# Substitutions in a nanobody against a Methylobacterium DUF6616 family protein

The target is a DUF6616 family protein from an unclassified Methylobacterium.

Target sequence: MSHYLIELYTAKPAWLALSQDEREHFLSAIDSAMPLLSKAGVEPMTFGRVDPSQRHPASHSFYAVWRCRDEAALEALVSGIAQSGWHDHFDTINACGEGVGLIDHLSQLGDLA

Starting nanobody, numbered sequentially along the chain: QVKLQQSGGGLVQPGGSLRLSCAASESIANAFAVGWYRQAPGNQRELVATILIVGLEVYADSVKGRFTISRDNAKNTVYLQMNNLEPGDTAVYYCNLFGRKGPYTLTNYWGQGTQVTVSS

Structure prediction before any mutation:
Amino acid sequence: MSHYLIELYTAKPAWLALSQDEREHFLSAIDSAMPLLSKAGVEPMTFGRVDPSQRHPASHSFYAVWRCRDEAALEALVSGIAQSGWHDHFDTINACGEGVGLIDHLSQLGDLA
Amino acid sequence: QVKLQQSGGGLVQPGGSLRLSCAASESIANAFAVGWYRQAPGNQRELVATILIVGLEVYADSVKGRFTISRDNAKNTVYLQMNNLEPGDTAVYYCNLFGRKGPYTLTNYWGQGTQVTVSS
């Protein structure tokens, strides 16, 4: 059953203080990691800027959506992001877990205590 | 600066086995990835096997079932057991550690390379 990671994030002052060369070096390491993560079952689905004009917008600047083949792939992705130094540069919140279909999800909501 | 010292390798007949070792000068426990690539003459360096953080093992399709990667974190050493070797496995094998360098980057560190030759 697929697992998902949703990230919302905003650049920290530490990121903004880096030179363009330092930013490029950091970002290129992410690019270098992707073939390994892909072999492990991690799929980058989509990335974008948060649109603040929508109702109930997140306060964060960007979002990322990842699909993982299984829990092991999700753990590799979450741990890999943490180990990369990402959180030193981006204030991030995560939502992650096993995906379900809409009907099953509605049952989850209906069954809340 | 991480240093990677490789050992093992050599000449072997088809169907034979070899074990490669790679000792790191620093801890490998928190590396994003530690493992092995190979490069045959005229080809680009390609993944063979790697251990990702949390212990997840990844293998190239061409070596699945024949090669086994392992590590000993107490010795900062990664191993590649290569069984049932084929002539197509002939290459220089490189140990790789993909890990943090200082506070803000991931970097690849490479061993010196070890020749593996599979020849009848």

Every structure and binding outcome here comes from computation rather than experiment.

## Step 1: F to Y at position 98

Given Y at position 98, the variant is expected to fall far short of the starting design in binding. The binder's F98, in CDR3, rests against target S32 and A33, whereas the variant yields no reliable model of the complex. The added hydroxyl may be hard to accommodate there.

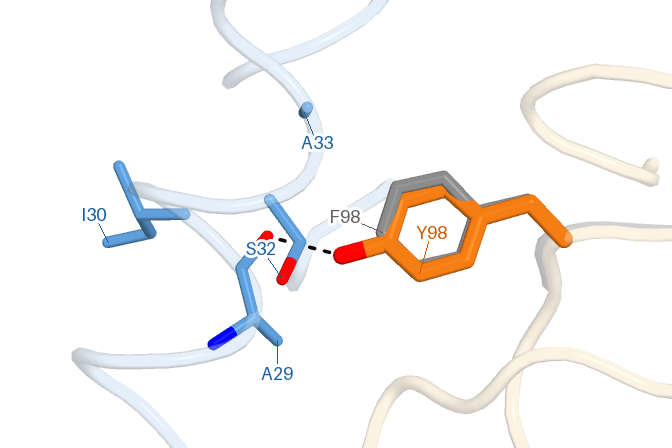
F to Y at position 98 near target A29, I30, S32 and A33, with the old side chain gray, the new one orange and target residues blue. Only one of the repeated predictions is pictured each time, with dashes for its possible hydrogen bonds; a bond that most other predictions lack is treated as absent in the text.

## Step 2: L to I at position 52, L to T at 56, Y to F at 59

With these CDR2 substitutions, predicted binding suffers. I52 meets target L36 more fully than L52 does, and position 59 skims target K39 either way. However, L56 lies against target A40 and A72, while T56 only grazes A40 and A76. Lost hydrophobic contact may be the cost, though no substitution is tested alone.

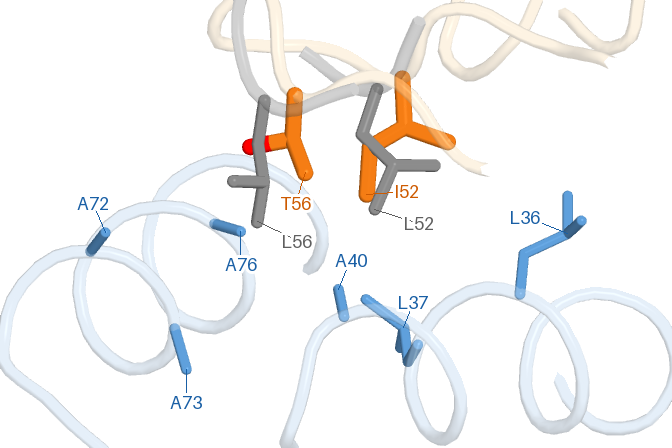
L to I at position 52 and L to T at 56, near target L36, A40, A72 and A76.

## Step 3: L to M at position 106

Against the target, the M106 variant is predicted to perform on par with the working design, still the starting sequence, and is not kept. This CDR3 side chain retains target S84 and adds A29, while binder L56 loses target A40. The changes may offset each other.

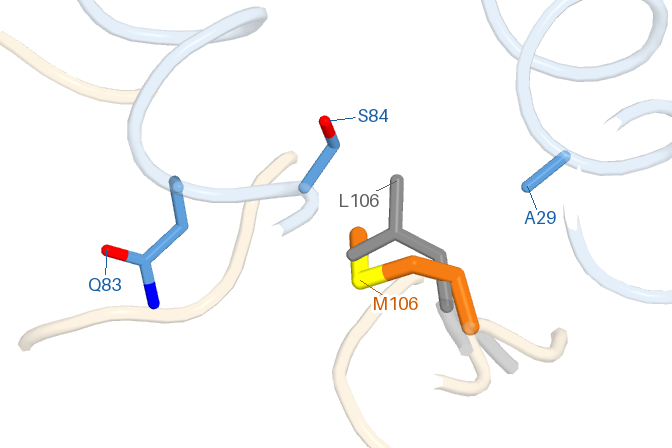
L to M at position 106, near target A29, Q83 and S84.

## Step 4: A to H at position 31

The binder with H31 should, by prediction, bind less avidly than the working design. In CDR1, A31 has no lasting target contact, and H31 merely brushes target Q83. Binder F32 gains target L36, so the contacts do not explain the decline.

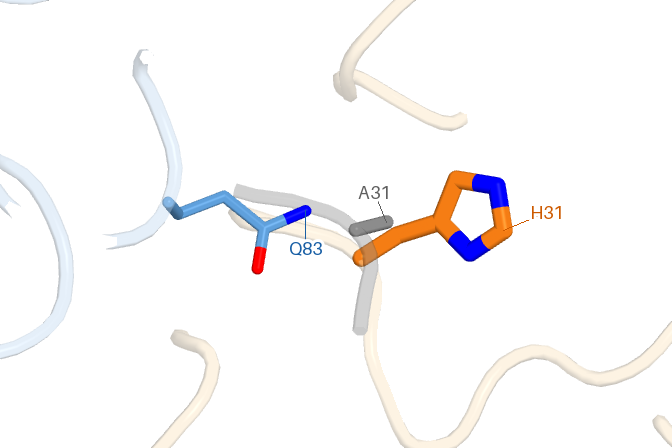
A to H at position 31, near target Q83.

## Step 5: V to L at position 58

Given L at position 58, the variant is expected to surpass the working design in binding, and it takes over that role. V58, in CDR2, touches target K39 and A40. The longer leucine also reaches L36, probably covering this hydrophobic helix surface better.

Elsewhere, binder Y59 gains a backbone hydrogen bond to target K39, F32 picks up target L36, and T105 meets target F26. Binder L56 gives up target A72.

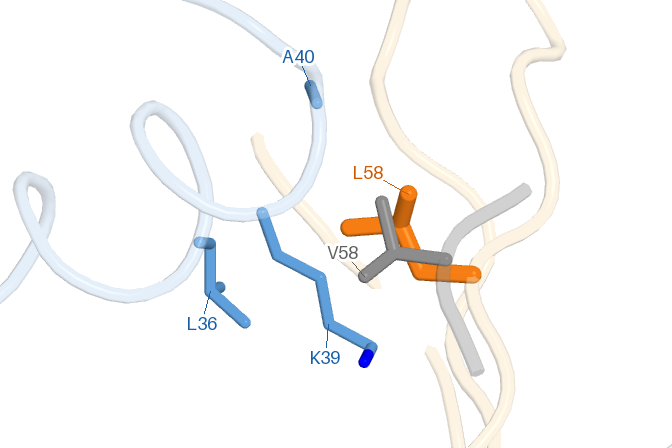
V to L at position 58, near target L36, K39 and A40.

## Step 6: I to V at position 53, P to R at 103, Y to K at 104

With these substitutions, modelled binding improves, and all are carried forward. In CDR2, I53 touches target Q83, while V53 touches S79 as well. In CDR3, P103 has no steady partner, but R103 forms a salt bridge with target D88. Position 104 stays out of steady contact.

Binder N30 loses its backbone hydrogen bond to target Q83, and T105 leaves target A29. The new charge pair is a plausible benefit, but the credit cannot be divided.

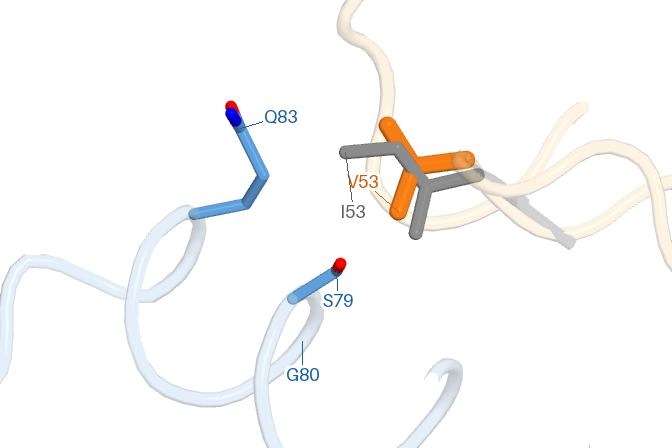
I to V at position 53, near target S79, G80 and Q83.

## Step 7: F to I at position 32, R to G at 100, L to Y at 106

Against the target, this variant is predicted to perform far worse than the working design. Beforehand, F32 in CDR1 covers target A33, L36, L37 and G80. R100 in CDR3 lies along target S84 and G85 and pairs with D88, and L106 touches target S84.

Afterward, no dependable pose emerges. Removing an aromatic ring and a salt bridge together may be too much, although Y106 could also contribute.

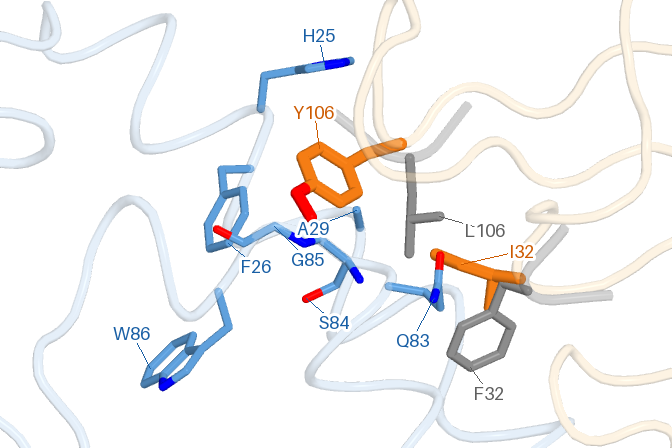
F to I at position 32 and L to Y at 106, with target F26, A29, Q83, S84 and W86 among the residues drawn.

## Step 8: V to A at position 54

The binder with A54 is expected to bind more avidly and becomes the working design. V54, in CDR2, contacts target E75 and A76, while alanine keeps only E75. Binder F98 also loses target S32. Contacts alone do not explain the gain, but a smaller side chain may let the loop settle more comfortably against the helix.

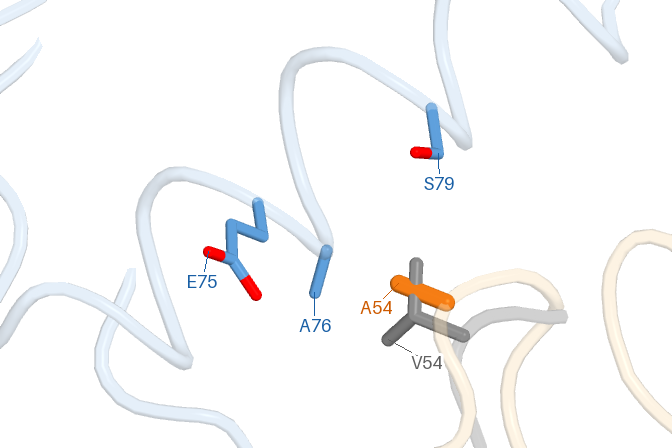
V to A at position 54, near target E75, A76 and S79.

## Step 9: L to I at position 56

Given I at position 56, the variant is expected to fall short of the working design in binding. It keeps leucine's contact with target A40 and adds A72, and binder F98 regains target S32. These additions do not account for the result. Branching close to the backbone, shared by the T56 of step 2, may suit this loop poorly.

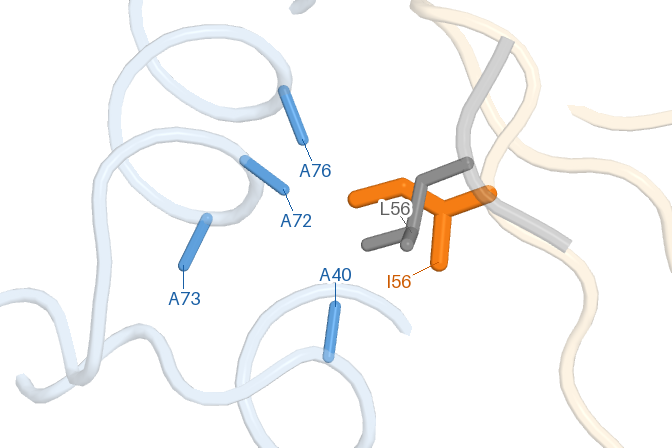
L to I at position 56, near target A40, A72, A73 and A76.

## Step 10: L to F at position 56, L to S at 58, F to S at 98

With these substitutions, predicted binding suffers greatly. In the working design, L56 touches target A40, L58 spans target L36, K39 and A40, and F98 touches target A33. The variant cannot be placed reliably on the target. The serines strip away nonpolar surface and F56 adds bulk, and either change could be responsible.

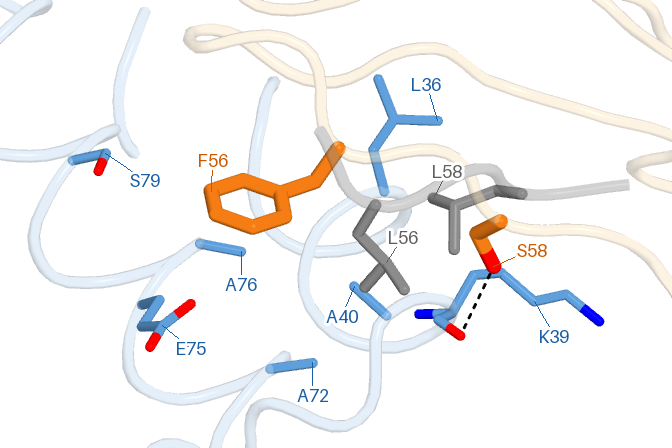
L to F at position 56 and L to S at 58, near target L36, K39, A40, A72 and A76.

## Step 11: V to Q at position 53, L to E at 58, R to Y at 100

Against the target, this variant is computed to perform far worse than the working design. Position 53 keeps target S79 but trades Q83 for A76 and G80. E58 keeps target A40 and forms a salt bridge with R69, abandoning L36 and K39. Y100 retains only target S84, losing arginine's G85 contact, D88 salt bridge and hydrogen bond to the Q83 backbone.

Binder Y59 also loses its hydrogen bond, and L106 its target contact. The new contacts, including some from binder L52 and L56, apparently cannot compensate.

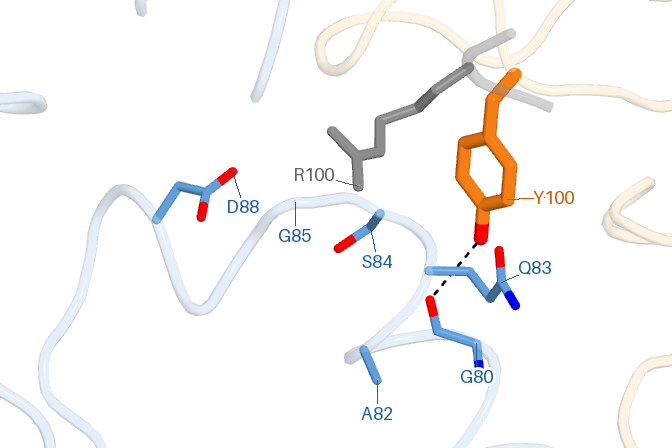
R to Y at position 100, near target Q83, S84, G85 and D88.

## Step 12: F to Y at position 32, L to I at 56, T to M at 105

The binder with these substitutions should, by prediction, bind far less avidly than the working design. Y32 keeps target A33 and G80 but loses L37, and position 56 shifts from target A40 to A72 and A76. In CDR3, T105 touches only target H25, while M105 adds L18, E22 and F26. Binder R100 loses target G85 and its hydrogen bond to Q83.

I56 is already unfavorable alone, and a hydroxyl near target L37 may add to the cost. The effect of M105 remains unknown.

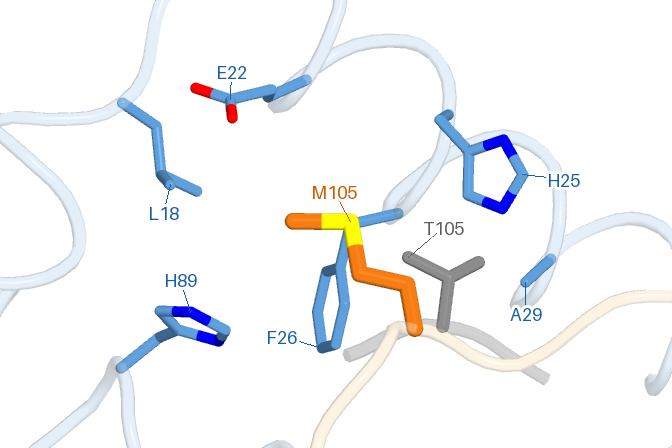
T to M at position 105, near target L18, E22, H25 and F26.

## Step 13: L to D at position 58

Given D at position 58, the variant is expected to fall far short of the working design in binding. Aspartate forms a salt bridge with target K39 but gives up leucine's contacts with L36 and A40. Binder L52 loses target L36, although F32 and F98 pick it up, and Y59 loses its hydrogen bond. This site seems to value hydrophobic coverage above charge pairing.

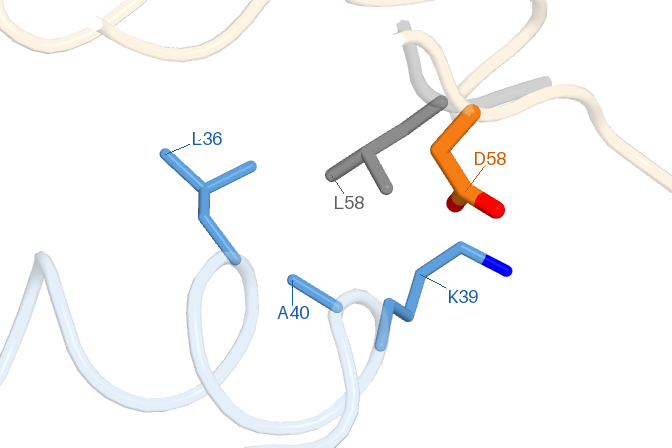
L to D at position 58, near target L36, K39 and A40.

## Step 14: L to F at position 52, A to G at 54, L to S at 58

With these substitutions, modelled binding suffers badly. F52 extends beyond target L36 to L37, A40 and A76, while G54 loses target E75. S58 touches target A40 and hydrogen-bonds to the K39 backbone but leaves L36.

Binder L47 and L56 shift partners, and Y59 again loses its hydrogen bond. The result fits a preference for leucine at 58 without isolating it.

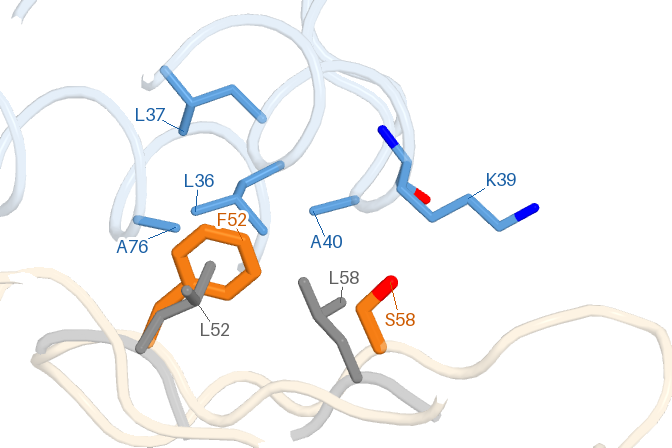
L to F at position 52 and L to S at 58, near target L36, L37, K39, A40 and A76.

## Step 15: L to D at position 106

Against the target, the D106 variant is predicted to perform worse than the working design. L106 touches target S84, whereas aspartate finds no stable partner. Binder R100 also loses its links to target Q83, G85 and D88, despite gains by binder N30, F32 and F98. The new negative charge may draw R100 away or unsettle CDR3.

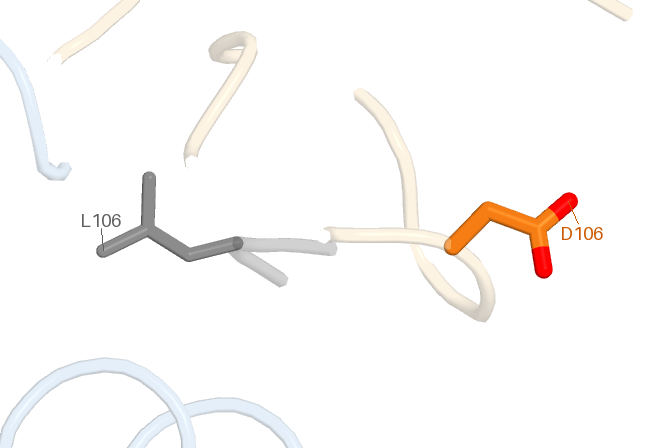
L to D at position 106, with the old binder laid onto the new pose and no target residue close enough to draw.

## Step 16: T to V at position 50

The binder with V50 is expected to bind about as avidly as the working design, which stays unchanged. Both of these similarly sized side chains only graze target L36 from CDR2. Binder F32 gains contact with target L36 as L52 loses it, plausibly an even trade.

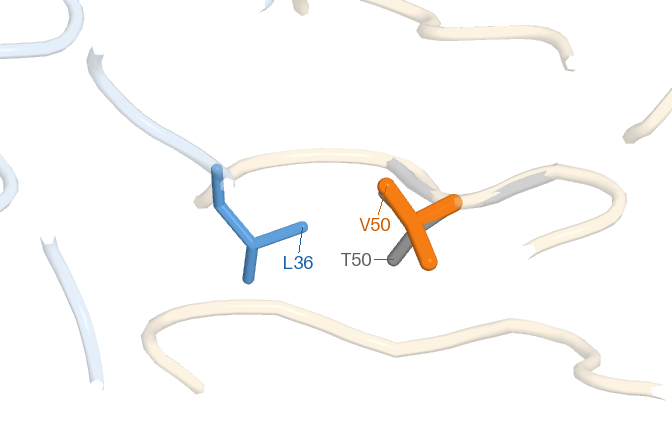
T to V at position 50, near target L36.

## The resulting design

The best design is the one from step 8. It carries I to V at position 53, V to A at 54, V to L at 58, P to R at 103 and Y to K at 104. It is predicted to bind far better than the starting nanobody, with a confidently modelled interface.

Final sequence: QVKLQQSGGGLVQPGGSLRLSCAASESIANAFAVGWYRQAPGNQRELVATILVAGLELYADSVKGRFTISRDNAKNTVYLQMNNLEPGDTAVYYCNLFGRKGRKTLTNYWGQGTQVTVSS

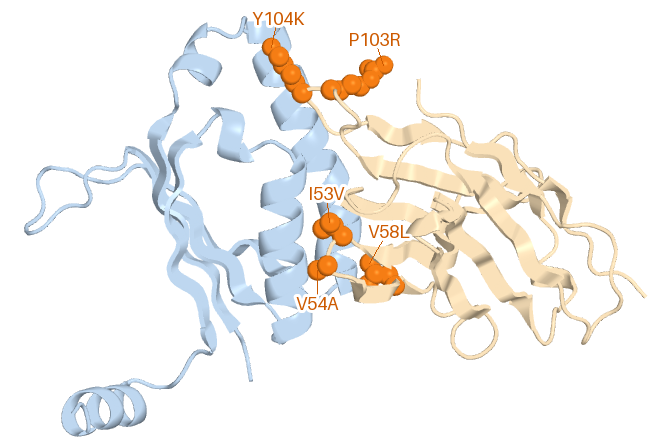
The final complex, with the target pale blue, the binder pale orange and side chains that differ from the start as orange spheres.

## What this target wants from a binder

The predictions favor hydrophobic coverage of the target helix running from A33 to A40. Binder L58 has the clearest support, spanning target L36, K39 and A40 beside the backbone hydrogen bond from Y59. Binder F32, L47, L52, L56 and F98 complete that surface. Phenylalanine is preferred to tyrosine at 98, and leucine to isoleucine at 56.

Along target E75 to Q83, the models favor small nonpolar side chains: alanine at binder position 54 and, less certainly, valine at 53. Near target Q83 to D88, they favor keeping R100 for its hydrogen bond and salt bridge, with leucine or methionine at 106. Evidence for F32, R100, R103 and K104 comes only from combined substitutions, and the R103 salt bridge is absent from the final model.

The predictions argue against aspartate at 58 or 106, histidine at 31, and probably any polar replacement at 58. Extra contacts, even a new salt bridge, do not by themselves bring better predicted binding.